Q: The target is an HD domain-containing protein from Apibacter muscae: MNYYQLVQDARQFSILAHKEQKYGAYPYDIHLGHVVEVLIRNAVGFYSEEDYTLLAVAWLHDILEDTNTSKEQLNIRFNINIAEIVYALTDGKGNTRKEKKEEVYKKIIYNQEAIIVKLADRIANVEFSLIHGNIEKIKKYYTEQKDLENYIKPNISTNLGKILFEYLEKIFTNNIYLIK

The starting antibody Fv, numbered sequentially along each chain, is: VH: QVQLQQSDAELVKPGASVKISCKASGYTFTYYSIHWAKQKPEQGLEWIGYINTYKGSAKYNEKFKGKATLTADKSSSTAYMQLNSLTSEDSAVYFCKRGGLPHWGQGTTLTVSS VL: DIQMTQSPASLSVSVGETVTITCRASENILNELAWYQQKQGKSPQLLVYAASKLADGVPSRFSGSGSGTQYSLKINSLQSEDFGSYYCQHLLDYPLTFGGGTRLEIK

A model of the two together, with the target as the first chain:
């Protein structure tokens, strides 16, 4: 089985699972495809198991959060590694906001692929908000950037992760006039 | 090339134990589970269980609990199935299979003879 | 446990004929079904996954279909290399049970 077909299987599975979910006025797969596009324009291709993993996870990254799909179904349908990365990206459990935040970031920072997809997801959200002029969302993401600086930045060990984080910093610097 | 190489055929006596190995190559061992199946000519294929090669935990078909024990050794990329208290009903071909994008081992024939 | 009922158990056919093998699940398996081919003395090989998707390298004369509890494998214009045994397996949840198998023999 080639890596292109496996990524398309992840895409099809995700689109079916998200059904009628929306991202703004659009079908949810617009957002998922945007995350994939962020990775592709940063040279992620179909050349390795790592490339396949990033692209498949990008399509699947909200599936445990937003659908009835289970972690074991991802393991059965795809593999252990994909299931664990998607799980790491899924909101944490805890009784307080602090506990939930700490648990989610704890899962993400121990997995470089999870870091990469988290950053690509944030880039996609910020770019979409800029394109559509959603100033309130841009301000929200700027406030949340502190969390990425505190939890994610110190734990990036890949060149791709560093590139994505720097791009995200640049987006905010270049658009500071919208925030202040 | 993904390959699952199983250990050689076994001839054993009732009451003994046997340990069948499944050595994986051509992929990242901890990324995929290893499943096991039993095949008798008249009964087809039965799913025995799987080993999570990342966590080291196993799940079993209830029929095989107490009969089979599944383990994995990350350092040698090898999964194992131990069968205990052997009887003639355990005579079969046993296969390992990678989960997800499946590849099958070649099978290990077990003969339990008095 | 989800039970898989496969039929027929055996079938004698000639090269060039079209064959349909069926598999019924005791409950909805949401298209999480694989088909395997097993030639005499060999290990099973994947033909179809997710009920209808052909595995890489599988000839287009093979096709899978179905949904819910009813699934089929169709082989158009049989070739001599297609004789052997066929099994379905559901991949929804544990235990991952197989169908009873279908032995396809030369008439």
């Amino acid at each position: 089985m080639n890596y292109y077909q496996l990524v398309q299987d992840a895409r099809q599975f995700s689109i079916l699972a998200h059904k009628e979910q929306k991202y703004g006025a659009y079908p949810y797969d617009i957002h998922l495809g945007h995350v994939v596009e962020v990775l592709i324009r940063n040279a992620v291709g179909f050349y390795s198991e790592e490339d396949y993993t990033l692209l498949a996870v990008a399509w699947l990254h909200d599936i445990l959060e937003d659908t009835n799909t289970s972690k074991e179904q991802l393991n059965i349908r795809f593999n252990i590694n994909i299931a664990e990365i998607v799980y790491a990206l899924t909101d944490g459990k805890g009784n307080t906001r602090k506990e939930k935040k700490e648990e989610v970031y704890k899962k993400i920072i121990y997995n470089q692929e999870a870091i990469i997809v988290k950053l690509a997801d944030r880039i996609a959200n910020v770019e979409f908000s800029l394109i559509h002029g959603n100033i309130e969302k841009i301000k929200k993401y700027y406030t949340e950037q502190k969390d990425l600086e505190n939890y994610i930045k110190p734990n990036i060990s890949t060149n791709l992760g560093k590139i994505l984080f720097e791009y995200l910093e640049k987006i905010f610097t270049n658009n500071i006039y919208l925030i202040k | 090339q993904v390959q699952l190489q199983q250990s050689d055929a076994e001839l054993v006596k009732p009451g003994a134990s046997v340990k069948i190995s499944c050595k994986a190559s051509g992929y990242t061992f901890t990324y995929y589970s290893i499943h096991w199946a039993k095949q008798k000519p008249e009964q087809g294929l039965e799913w025995i269980g799987y080993i999570n090669t990342y966590k080291g935990s196993a799940k079993y078909n209830e029929k095989f609990k107490g009969k089979a024990t599944l383990t994995a050794d990350k350092s040698s990329s090898t999964a194992y199935m131990q069968l205990n208290s052997l009887t003639s009903e355990d005579s079969a071909v046993y296969f390992c299979k990678r989960g997800g994008l499946p590849h099958w081992g070649q099978g290990t024939t077990l003969t339990v003879s008095s | 446990d989800i039970q898989m009922t496969q039929s027929p158990a055996s079938l004698s056919v000639s090269v060039g004929e079209t064959v349909t093998i069926t598999c019924r699940a005791s409950e909805n398996i949401l298209n999480e079904l694989a088909w395997y081919q097993q030639k005499q003395g060999k290990s099973p090989q994947l033909l179809v996954y997710a009920a209808s998707k052909l595995a890489d390298g599988v000839p287009s004369r093979f096709s899978g279909s179905g949904s819910g509890t009813q699934y089929s494998l169709k082989i158009n214009s049989l070739q001599s290399e297609d004789f052997g045994s066929y099994y379905c397996q559901h991949l929804l949840d544990y235990p991952l049970t197989f169908g009873g198998g279908t032995r396809l023999e030369i008439k």

A: All structures and outcomes here are computational predictions, with no experimental check behind them.

Q: What does VH S33->E/T53->P do?

A: Computed binding goes up, and this design becomes the incumbent. In CDR-H1, S33 only grazes target I80, whereas the longer glutamate rests against it, presumably through its methylene groups. Position 53 in CDR-H2 skims I80 as either threonine or proline. The added packing may explain the gain, but proline could also help by stiffening its loop.

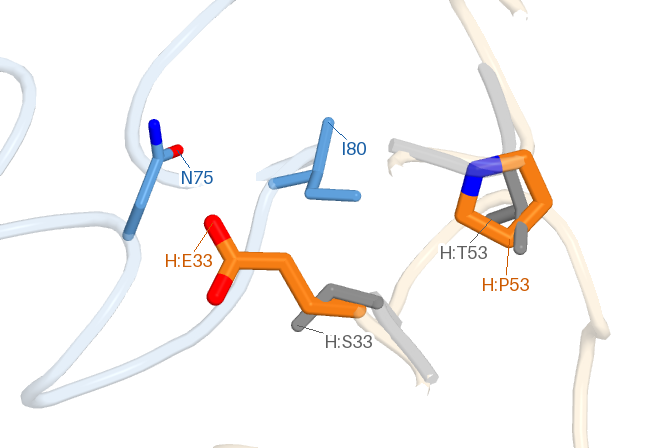
VH S33->E/T53->P near target N75 and I80, with old side chains gray, new ones orange and target residues blue. These views use one predicted model apiece and draw its polar contacts as dashes; the text goes by what most predictions agree on, which may be fewer bonds.

Q: How about VH T30->D/P53->L?

A: This is expected to be a much weaker binder, so the incumbent stays. Both original residues lie just at the edge of target I80, and the variant has no reliable placement on the target. Such light contacts do not explain the drop, though a change in loop shape might.

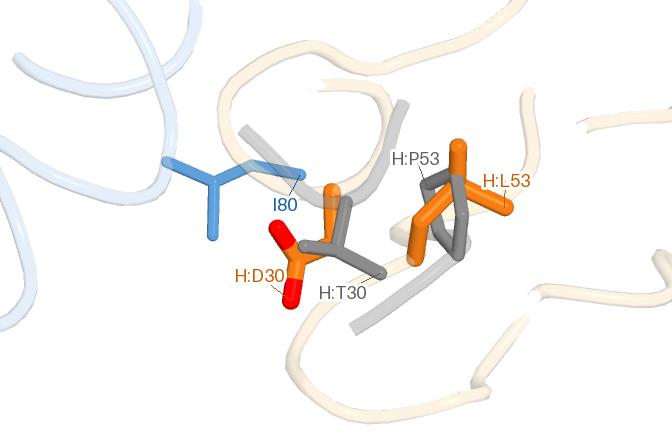
VH T30->D/P53->L near target I80, with the variant overlaid on the incumbent's pose.

Q: And VL Y49->H/Y94->T?

A: Computed binding falls sharply, and both tyrosines are kept. At framework position 49, histidine preserves the hydrogen bond to target D9 but leans on Q5 instead of D9. In CDR-L3, Y94 lies against target E72 and I76, which threonine hardly reaches. VH L101 also leaves target L6. Lost packing may be the cost, despite new contacts with target F13, E72 and N75.

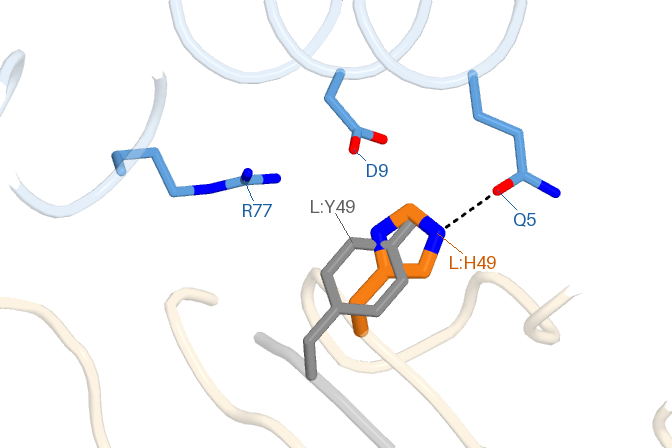
VL Y49->H with target Q5, D9 and R77.

Q: What happens with VH Y31->W/Y32->M?

A: The expected result is a far weaker binder, which is discarded. In CDR-H1, Y31 sits against target E49 and N81 and makes a backbone-to-backbone hydrogen bond with I80. Y32 both packs against target N79 and hydrogen-bonds to it. The variant's pose is too uncertain to read, but tryptophan is bulkier than tyrosine and methionine lacks its hydroxyl, so either could spoil the fit.

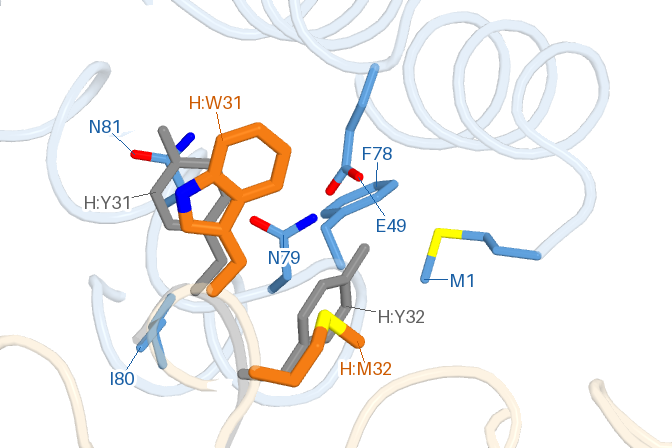
VH Y31->W/Y32->M with target E49, N79, I80 and N81.

Q: What about VL E32->A/D93->I?

A: Computed binding drops steeply, leaving the incumbent in place. E32 in CDR-L1 forms a salt bridge with target R77, which alanine cannot make, while D93 in CDR-L3 only brushes I76. No dependable pose emerges, and this pair alone cannot show which substitution is responsible.

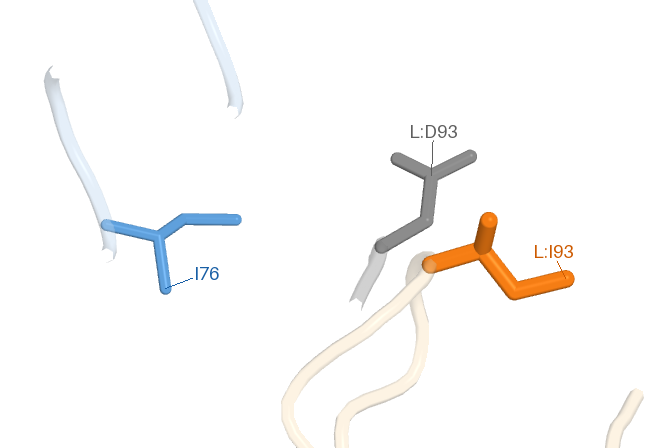
VL D93->I near target I76, with the variant superimposed on the incumbent's pose.

Q: How does VH Y31->V/Y32->S fare?

A: It too is expected to be a much weaker binder and is set aside, again without a trustworthy pose. These small side chains probably cannot cover target E49, N79 and N81 as the rings do. With both larger and smaller replacements now tried, the site appears to prefer tyrosine at one or both positions.

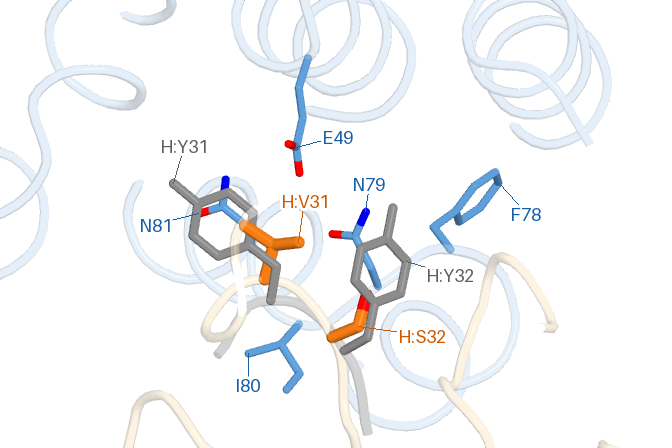
VH Y31->V/Y32->S with target E49, N79, I80 and N81.

Q: What comes of VH Y31->N/VL K53->R/VL L91->Y?

A: Computed binding goes down a long way, so nothing carries forward. VH N31 retains the backbone bond to target I80 and the contact with N81, but loses E49. In CDR-L2, arginine keeps lysine's salt bridge to target D9 and hydrogen bond to Q12, without its closeness to positive R77. VL Y91 presses on target I76 and R77, where leucine merely grazed I76. Losing E49 or crowding that surface could each be to blame.

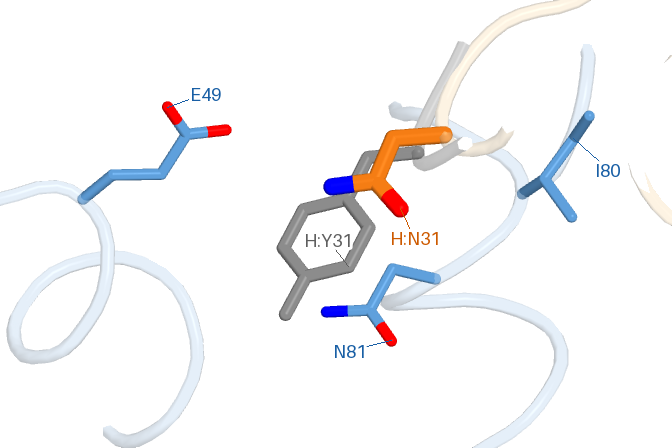
VH Y31->N with target E49, I80 and N81.

Q: And VH Y31->L/G100->W?

A: A far weaker binder is expected, and the incumbent holds. Like asparagine, leucine keeps target I80 and N81 but gives up E49. In CDR-H3, tryptophan packs against target R77 and F78, which glycine scarcely touches. VL L92 gains a backbone hydrogen bond to target Q73, while VH Y54 comes away from I80 and E84, suggesting that the new bulk shifts the binder.

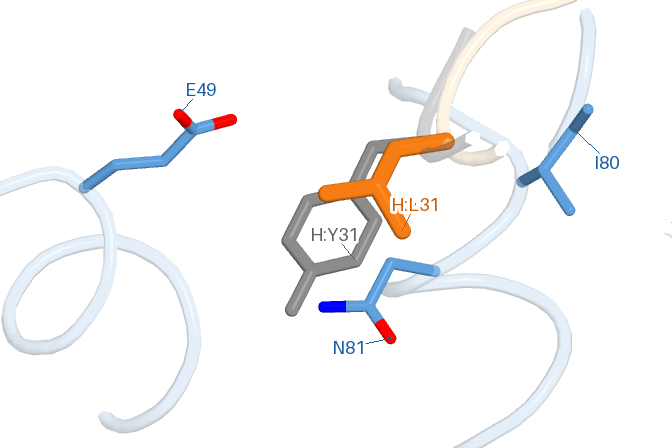
VH Y31->L with target E49, I80 and N81.

Q: What does VL E32->A/Y94->N do?

A: Computed binding is essentially unchanged, and the incumbent is retained. Alanine loses the salt bridge to target R77, and asparagine gives up the packing on E72 and I76. VL Y49 and K53 also let go of target D9. Possibly in compensation, VH Y50 settles against target E72 and I76, and VH E33 against N75. So neither VL E32 nor Y94 seems indispensable, and the earlier drops may owe more to their partners, VL D93->I and Y49->H, or to those particular combinations.

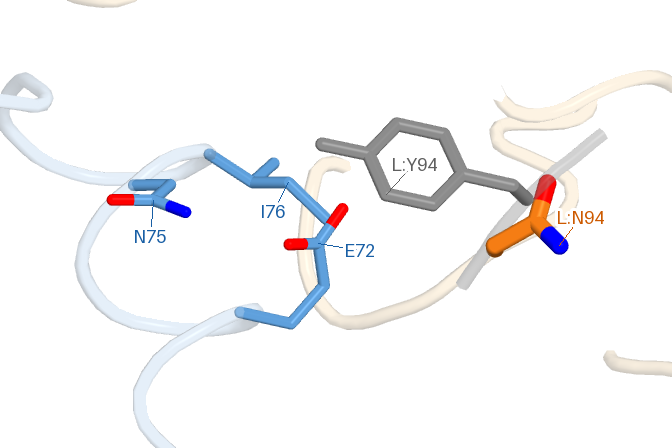
VL Y94->N with target E72, N75 and I76.

Q: How about VH P102->D/VL K53->N?

A: This design is expected to be a stronger binder and takes over as the incumbent. In CDR-H3, proline has no stable contact, whereas aspartate hydrogen-bonds to the backbone of target M1. VL N53 keeps the hydrogen bond to target Q12, shedding both the D9 salt bridge and the likely repulsion from R77. VH L101 moves from target L6 to M1, VL Y49 also packs on M1, and VH T28 adds a backbone hydrogen bond to E49. These gains apparently outweigh the losses, which include VL Y49's hydrogen bond to D9 and VH Y54's packing on E84. Neither substitution can be credited alone.

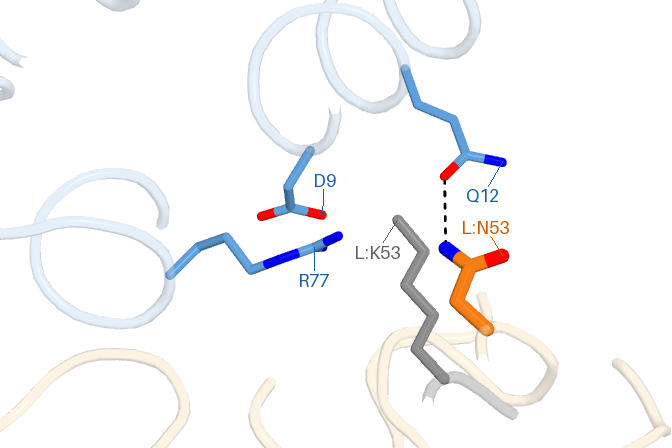
VL K53->N with target D9, Q12 and R77.

Q: What happens with VH S57->T/VL N31->G?

A: Computed binding stays about level, and the substitutions are not adopted. These positions, in CDR-H2 and CDR-L1, make no lasting contact with the target before or after, which fits the lack of effect.

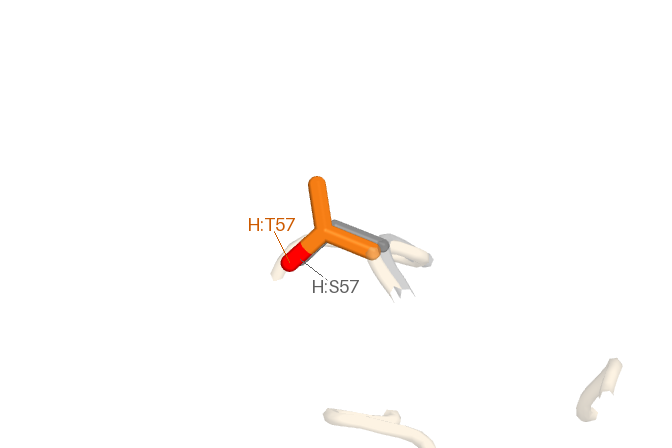
VH S57->T, with no target residue near enough to draw.

Q: And VH Y27->F/VL L92->A?

A: Computed binding goes down, so the incumbent remains. VH position 27 in CDR-H1 grazes target E49 with either ring. In CDR-L3, leucine brushes target Q73 and I76, and alanine only Q73. VL D56 also loses its packing on target Q5. These small changes do not clearly account for the decline.

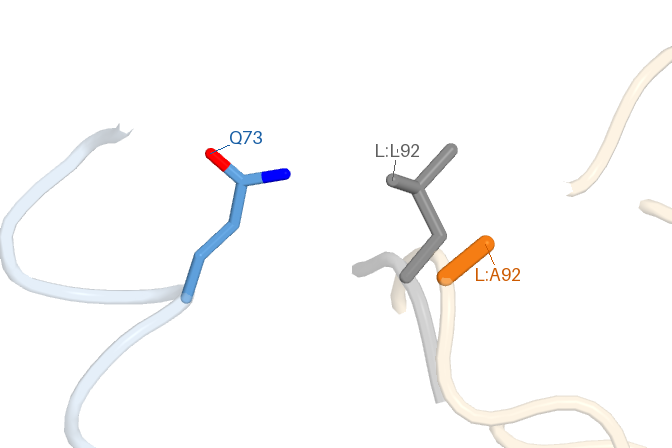
VL L92->A with target Q73.

Q: What about VH Y32->H/K59->H?

A: It is expected to be a much weaker binder and is not kept. H32 still lies against target N79 but lacks the hydrogen bond. In the incumbent, K59 of CDR-H2 forms a salt bridge with target E72, and the shorter, mostly neutral histidine has no consistent contact. VL D56 again leaves target Q5. Either lost polar interaction could matter.

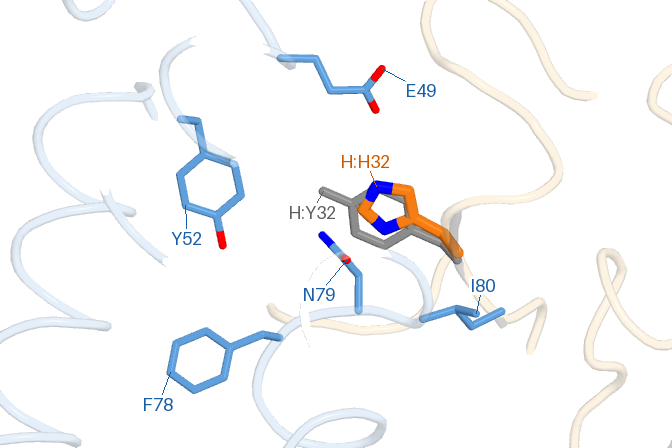
VH Y32->H with target E49, Y52, F78, N79 and I80.

Q: How does VH Y54->K/VL L30->K/VL D93->K fare?

A: Computed binding rises, making this the incumbent. VH position 54 and VL position 30 have no persistent target contact in either design. VL D93 sits close to target E72, acid beside acid, whereas lysine lightly touches E72 and I76 without forming a salt bridge. Relief of repulsion is a plausible reason, though the other lysines may contribute.

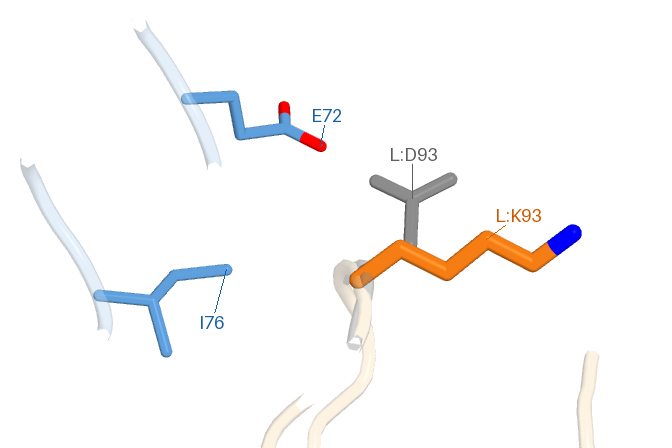
VL D93->K with target E72 and I76.

Q: Which design is best overall?

A: That one, carrying VH S33->E/T53->P/Y54->K/P102->D and VL L30->K/K53->N/D93->K. It is expected to be a much stronger binder than the start, and its interface is predicted with confidence: VH: QVQLQQSDAELVKPGASVKISCKASGYTFTYYEIHWAKQKPEQGLEWIGYINPKKGSAKYNEKFKGKATLTADKSSSTAYMQLNSLTSEDSAVYFCKRGGLDHWGQGTTLTVSS VL: DIQMTQSPASLSVSVGETVTITCRASENIKNELAWYQQKQGKSPQLLVYAASNLADGVPSRFSGSGSGTQYSLKINSLQSEDFGSYYCQHLLKYPLTFGGGTRLEIK

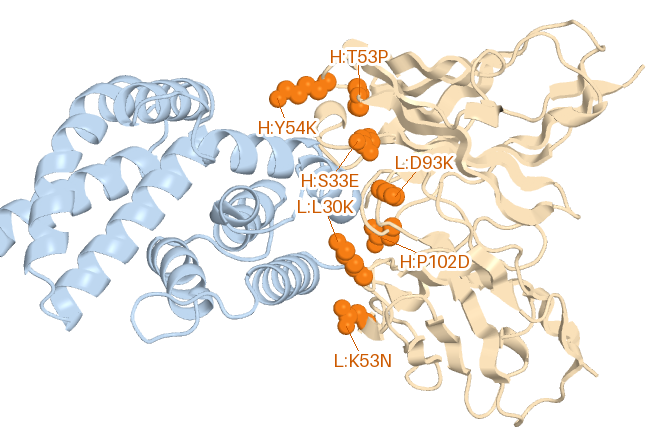
The final complex, with the target pale blue, the binder pale orange and side chains that differ from the start as orange spheres.

Q: What does this target want from a binder?

A: The predictions favor tyrosines at VH 31 and 32, covering target E49, N79 and N81, with backbone hydrogen bonds to I80 and N81. Around them, VH T28 hydrogen-bonds to target E49, and VH E33 and N52 pack against I80. Near target E72 and E84, positive side chains suit: VH K59 and K55 form the salt bridges, and lysine is preferred to an acid at VL 93, at least in combination.

At the target's N-terminus, the favored arrangement has VH L101, VL Y49 and VL D56 packing on M1, with VH D102 accepting a hydrogen bond from its backbone and neutral VL N53 bonding to Q12. VL Y94 and L96 cover target I76 and VL E32 pairs with R77, although Y94 and E32 appear replaceable.

The predictions argue against replacing the VH 31 and 32 tyrosines, adding large rings at VH 100 or VL 91, or putting histidine at VL 49 or VH 59. They also disfavor VH T30->D/P53->L and, in the company tried, VL D93->I and L92->A. Each of these substitutions came with others, so the warnings are firmer for the combinations than for any single residue.